The target is UPF0412 protein YaaI from Escherichia coli O9:H4.

Target sequence: NDHKILGVIAMPRNETNDLALKLPVCRIVKRIQLSADHGDLQLSGASVYFKAARSASQSLNIPSEIKEGQTTDWININSDNDNKRCVSKITFSGHTVNSSDMATLKIIGDD

Starting minibinder sequence: DLAEKIVRLLAKMSSKEYEDLFDKKIPKILAEKGYKHIGFPPPSEDDSKEEKRAIYKEFYKYLEKFSEDDLKEILKAVKQ

Here is the predicted structure of the unmutated complex.
Amino acid sequence: NDHKILGVIAMPRNETNDLALKLPVCRIVKRIQLSADHGDLQLSGASVYFKAARSASQSLNIPSEIKEGQTTDWININSDNDNKRCVSKITFSGHTVNSSDMATLKIIGDD
Amino acid sequence: DLAEKIVRLLAKMSSKEYEDLFDKKIPKILAEKGYKHIGFPPPSEDDSKEEKRAIYKEFYKYLEKFSEDDLKEILKAVKQ
């Protein structure tokens, strides 16, 4: 199996920063896809964190909008010269539109 | 303890059953109730026993933040 669901984040109507998906067992994940359900998502930023990393977070090139039912193209997260860094946390900033409550952001990983 | 009961039931499920539940029922309940981080990835069949326990321990710690009524709703979904 080439990909797994890393987790799901609820995206509220009000712009919220640094909504975190923590990975209790870090994963070597080379790229992710994002999927929206229960509403459209407006995303303003995303960052990946690595276990025991000396560097700060790495920004991800994410689309600014994901329509309900859409899944993004693959987004690379291991872009440096070290292919062994283990992802421990991913954060997202944004909000939902066209939802009566909250939408969900599903994060799918490929190793 | 309802959180512990939920985690024990999740630990008895196959990875496929857990993934299906985690992908659909639990995220919807948690999102409707305003809980920001709605789940940890299901364990992989390749994860060691210690790694699986770490995943369930973090989920238990997350569930401890929920009201008893919310935990009952989650428990209902897990038992289905």

None of these binders has been made or assayed, so every structure and binding effect here is a prediction.

The first variant combines F22->W and P41->F. Binder F22 rests against target I5 and G7, and binder P41 against target L6 and L23. Under these swaps, predicted affinity goes down. No reliable binding arrangement emerges, and either larger ring could be responsible. The starting design remains the incumbent, the best design so far and the base for each new variant.

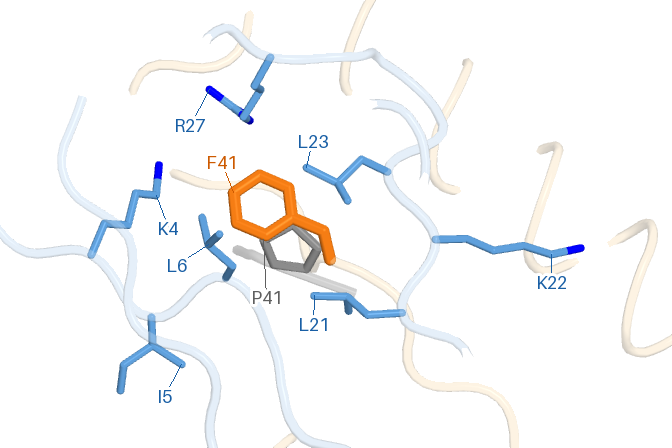
P41->F near target K4, I5, L6, L23 and R27, with the old side chain gray, the new one orange and target residues blue. Dashes in these pictures mark polar contacts in a single prediction; the discussion ignores those that don't recur across predictions.

Next, K28->S changes a lysine that grazes target H38, while E58->K reverses the charge of a glutamate lying against target P24. The predicted outcome is a loss of affinity. The binder's placement becomes uncertain, leaving no contacts to explain why.

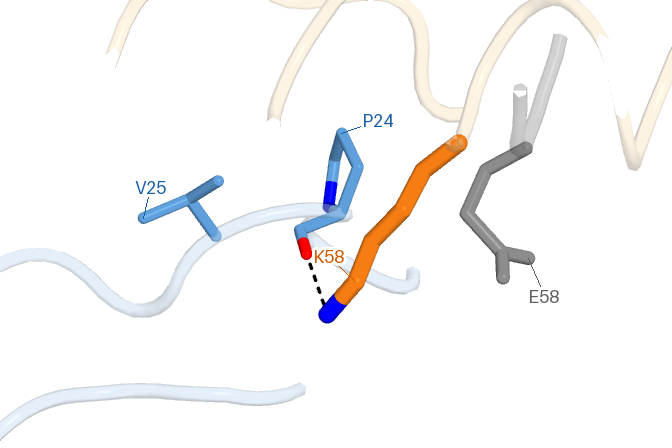
E58->K beside target P24 and V25.

P41->I alone replaces the proline touching target L6 and L23. Computed affinity is lower than the incumbent's, and no dependable pose appears. Isoleucine is also nonpolar, so hydrophobicity alone seems insufficient here.

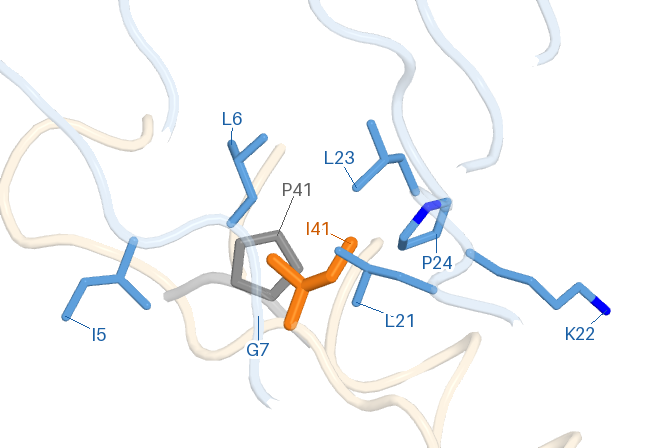
P41->I near target L6, L21, L23 and P24.

P27->F alters a contact with target V8, and G39->N adds a side chain where the binder skims target G7, V8 and L21. When it comes to this pair, modelled binding stays about where it was. Binder F27 reaches target T104 as well as V8, and binder N39 forms a backbone hydrogen bond with V8. The backbone bond from binder K36 to target A10 disappears, perhaps offsetting these gains, and neither swap is kept.

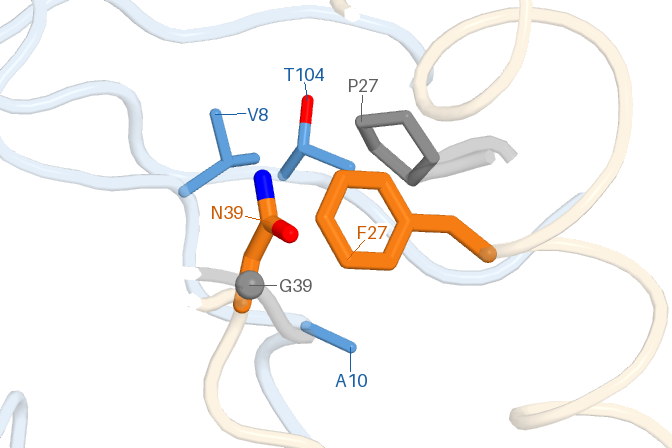
G39->N and P27->F with target V8, A10 and T104.

I38->R and I55->M change two isoleucines: binder I38 contacts target V8 and bonds to its backbone, while binder I55 leans on target V25. Taken together, the swaps appear to disfavor predicted binding. The complex is poorly defined. A charge beside nonpolar V8 may be costly, though the methionine could also matter.

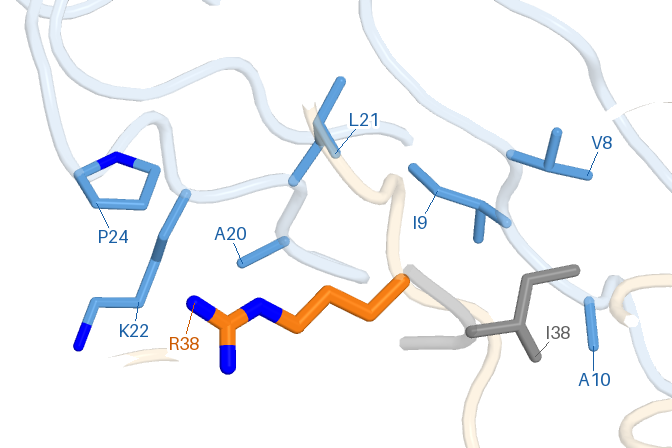
I38->R laid onto the incumbent's pose, near target V8, I9, A10 and L21.

G34->V replaces a loop glycine at the edge of target M102. Under this swap, expected affinity falls, and the binder has no clear placement. Glycine allows backbone angles that valine resists, which this loop may need.

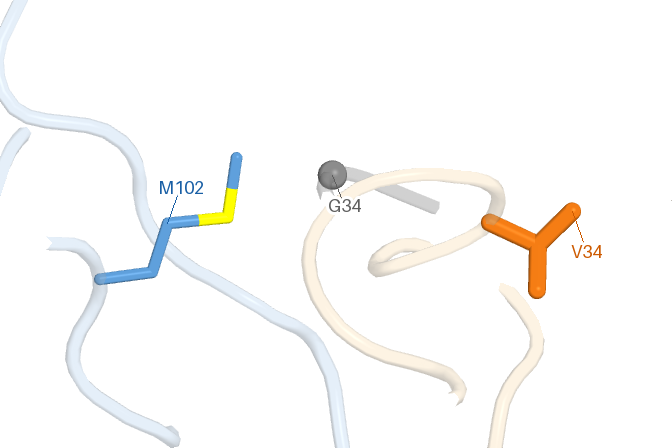
G34->V laid onto the incumbent's pose, beside target M102.

K5->F and E17->S change helix residues with no lasting target contact. The prediction is essentially no change in affinity. Neither new residue engages the target, which probably explains the result despite some rearranged contacts elsewhere. The incumbent stays.

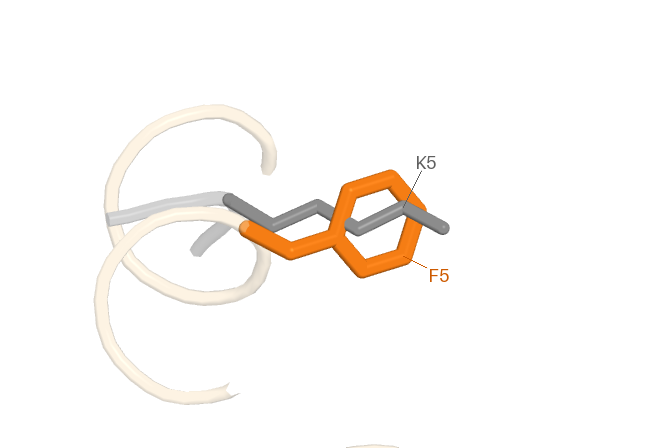
K5->F, with no target residue close enough to draw.

E58->Q removes the charge from the glutamate against target P24 while roughly preserving its shape. This variant has lower computed affinity than the incumbent and no trustworthy pose. Both it and the earlier lysine variant lack the negative charge, suggesting that the charge matters, although a proline contact does not explain why.

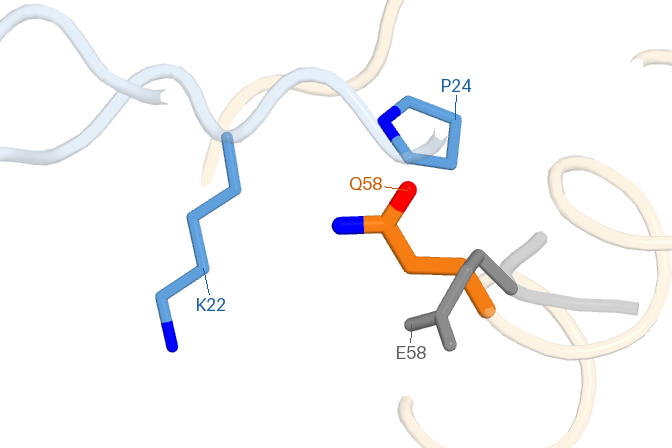
E58->Q near target K22 and P24.

I38->W enlarges the strand residue paired with target V8. As for modelled binding, it stays about level. The binder shifts: W38 meets target A10, binder A31 meets target M102, and the backbone bonds to target V8 and A10 are lost. This looks like an even trade, and the swap is set aside.

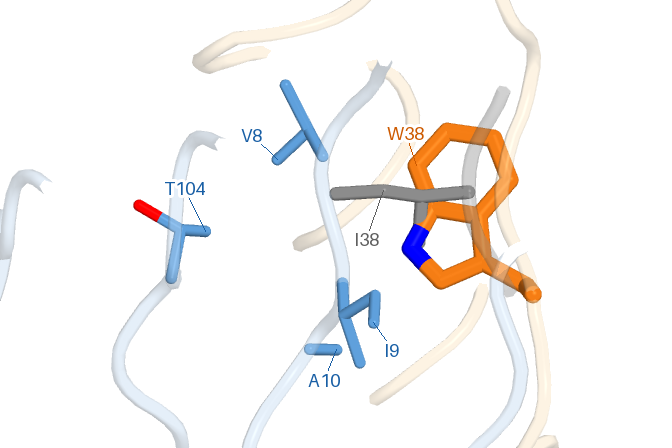
I38->W with target V8, I9, A10 and T104.

P27->L changes the proline on target V8, and F40->G removes the ring lying on target P24. Taken as a pair, they are predicted to disfavor binding. No convincing complex forms. Glycine may sacrifice packing and loosen the strand, but its effect cannot be separated from the leucine's.

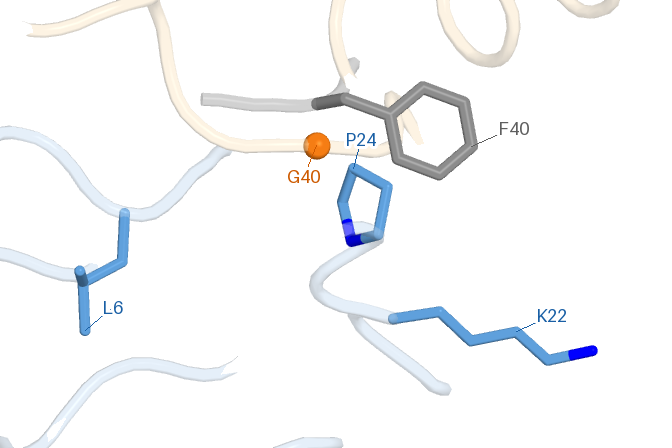
F40->G near target L6, K22 and P24.

A31->F enlarges an alanine that brushes target A10, D101, M102 and T104, while H37->I replaces a histidine against target A20 and L21. Under these swaps, predicted affinity holds steady. Binder F31 settles against target H38, M102 and A103, but binder I37 makes only glancing contact. Gain and loss may cancel, and the incumbent stands.

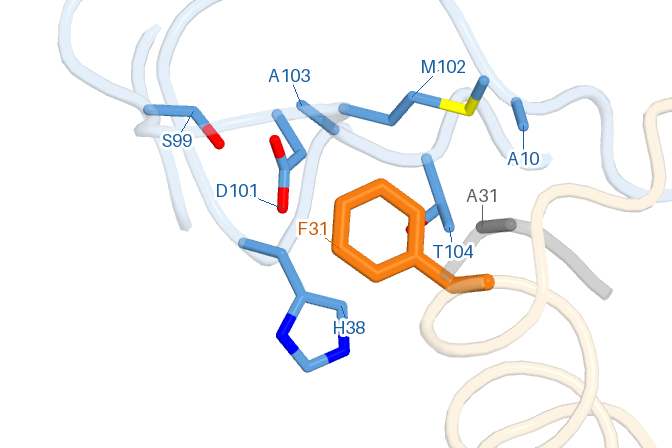
A31->F near target H38, M102, A103 and T104.

E19->K reverses a charge lightly touching target I5, and P41->H replaces the proline on target L6 and L23. The predicted outcome is about the same affinity. Binder H41 contacts target L23, P24 and V25 and hydrogen-bonds to R27, so this position can accept a larger ring. Binder K19, however, sits near target K106, where repulsion may offset any benefit. Neither swap carries forward.

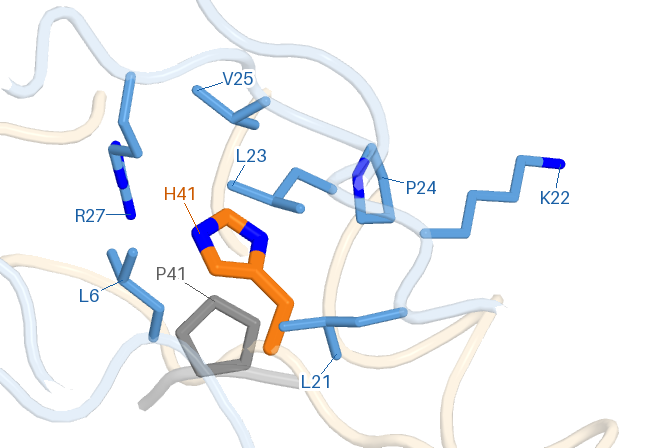
P41->H with target L23, P24, V25 and R27.

E19->A trims that same glutamate near target I5, and I55->T puts a smaller, more polar residue at the contact with target V25. Computed affinity is lower than the incumbent's, and the pose is unresolved. Weaker nonpolar packing on V25 is plausible, though either swap could be the cause.

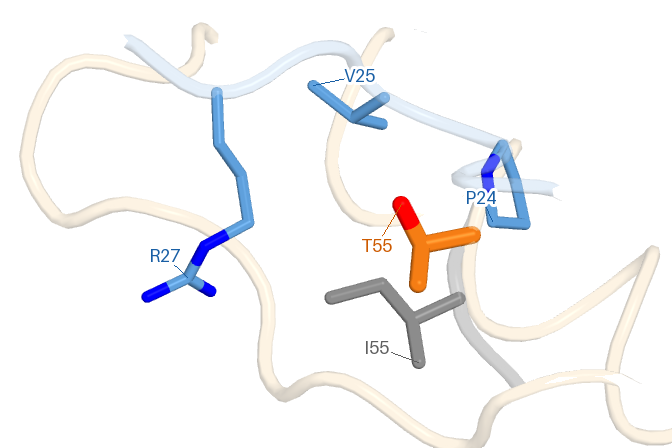
I55->T near target P24, V25 and R27.

S15->D changes a serine without steady target contact, alongside G39->N at the fringe of target G7, V8 and L21. When it comes to this combination, modelled binding gets worse, with no reliable arrangement to inspect. Since G39->N is tolerated alongside P27->F, either the aspartate hurts or the phenylalanine masks a cost of the asparagine.

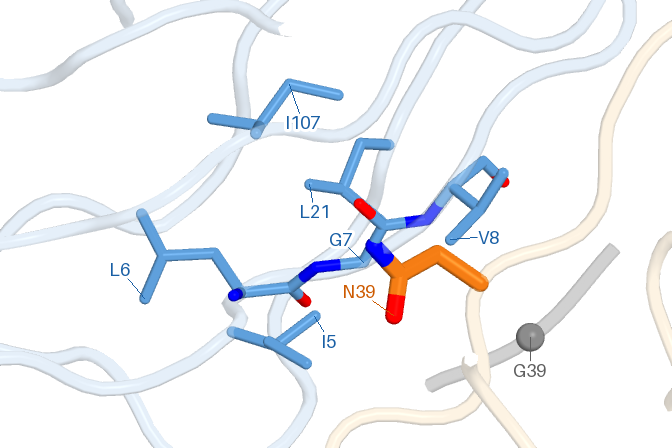
G39->N laid onto the incumbent's pose, near target G7, V8 and L21.

P42->F replaces a loop proline that only grazes target I5 and R27. Taken on its own, it appears to favor predicted binding by a large margin, and this variant becomes the incumbent. Binder F42 lies across target I5, G7 and V8 and makes backbone hydrogen bonds with L6 and R27. Proline lacks a backbone NH, so the swap probably both frees a donor for strand pairing and covers a nonpolar patch. The pose also shifts: binder E19 gains a salt bridge with target K106, while binder D23 leaves target I5 and bonds to target H38, despite approaching the like charge of target D37.

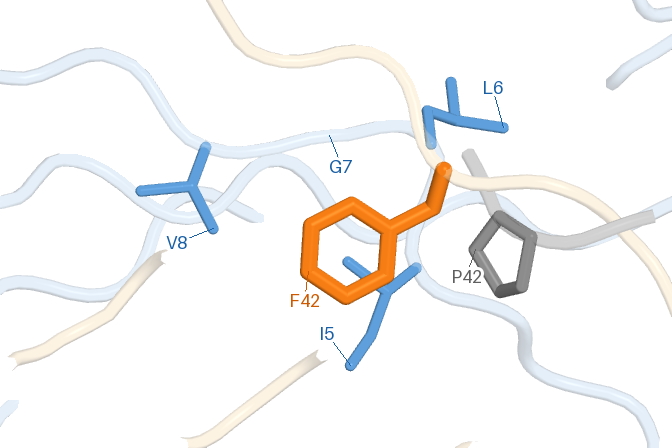
P42->F with target I5, L6, G7 and V8.

With F42 in place, A31->V changes an alanine now nestled against target D101 and M102, and K36->W replaces a lysine skimming M102. Under these swaps, expected affinity drops. Binder W36 reaches target P12, but binder V31 keeps only M102, and the salt bridge to target K106 and a hydrogen bond to target T104 vanish. The added bulk may displace the binder's second helix.

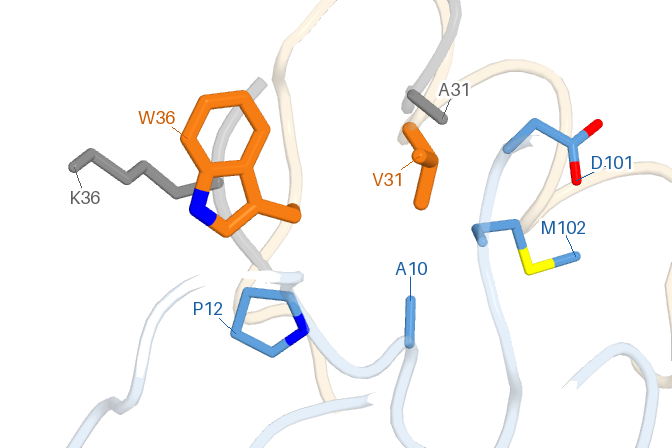
K36->W and A31->V with target A10, P12, D101 and M102.

H37->R replaces a histidine that now touches target P12 and L19 and hydrogen-bonds to the backbone of D18. The predicted outcome is a loss of affinity. Arginine keeps that bond but loses the packing, and binder D23 loses its bond to target T104. A compact ring seems to fit better than a long, flexible chain.

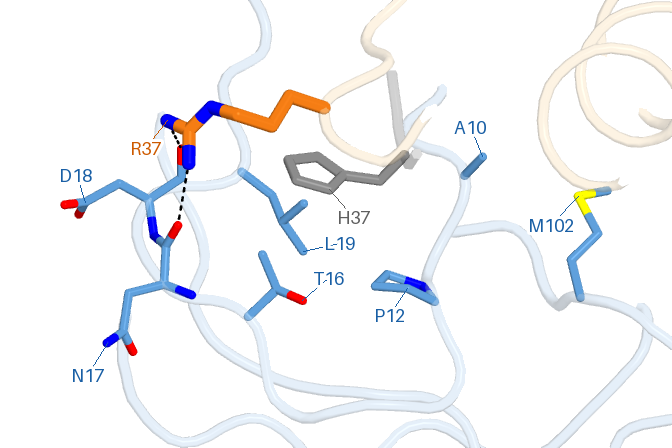
H37->R near target P12, D18 and L19.

K24->T shortens a lysine resting on target H38, and I38->F changes a residue whose backbone now pairs with target A10. Computed affinity is higher than the incumbent's, so both swaps are kept. Binder T24 adds a hydrogen bond to target H38, binder F38 retains the backbone pairing, and binder P27 gains contact with target M102. The new bond may help, but neither swap is tested alone.

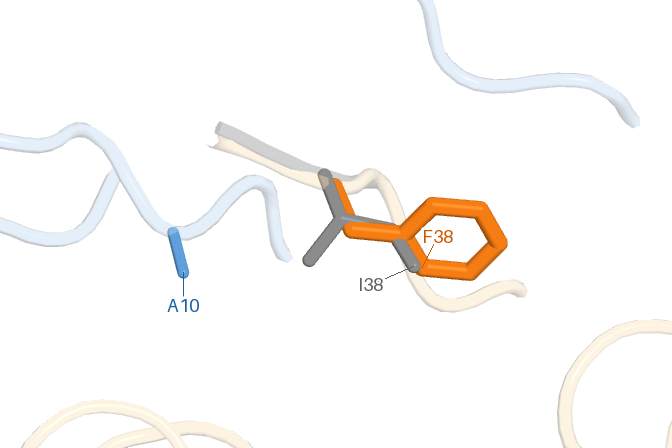
I38->F beside target A10.

The best design overall carries K24->T, I38->F and P42->F, and is predicted to bind far better than the start, with a confidently modelled interface: DLAEKIVRLLAKMSSKEYEDLFDTKIPKILAEKGYKHFGFPFPSEDDSKEEKRAIYKEFYKYLEKFSEDDLKEILKAVKQ

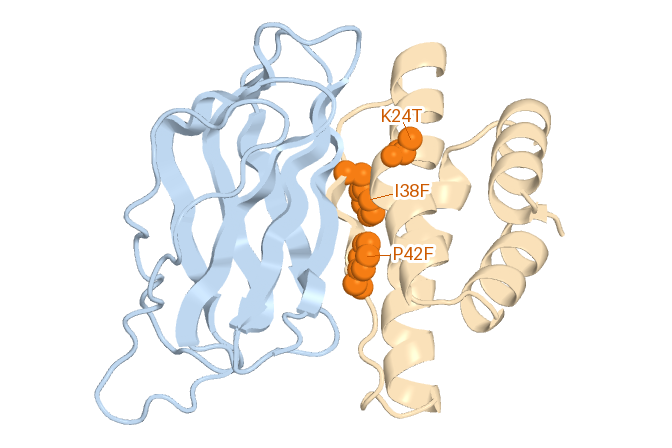
The final complex, with the target pale blue, the binder pale orange and the changed side chains as orange spheres.

The predictions favor a binder that pairs with the target's strand, joining the backbones of binder positions 38, 40 and 42 to target A10, V8 and L6. The clearest preference is at position 42, where phenylalanine offers both a backbone NH and a ring to cover target I5, G7 and V8. Nearby, binder P41, E51, I55 and E58 cover the patch formed by target L21, P24 and V25, with glutamate preferred to glutamine at 58.

Around this core, the favored design sets acidic E19, D46 and D47 against target K106, K4 and R27. Its small, polar T24 bonds to target H38, compact P27 and A31 fit against target M102, and the H37 ring meets target D18 and L19. The predictions argue against valine at binder position 34, arginine at 37 and isoleucine at 41. Less certainly, because the evidence comes from paired swaps, they discourage a positive charge at 38, removing the ring at 40 and replacing I55.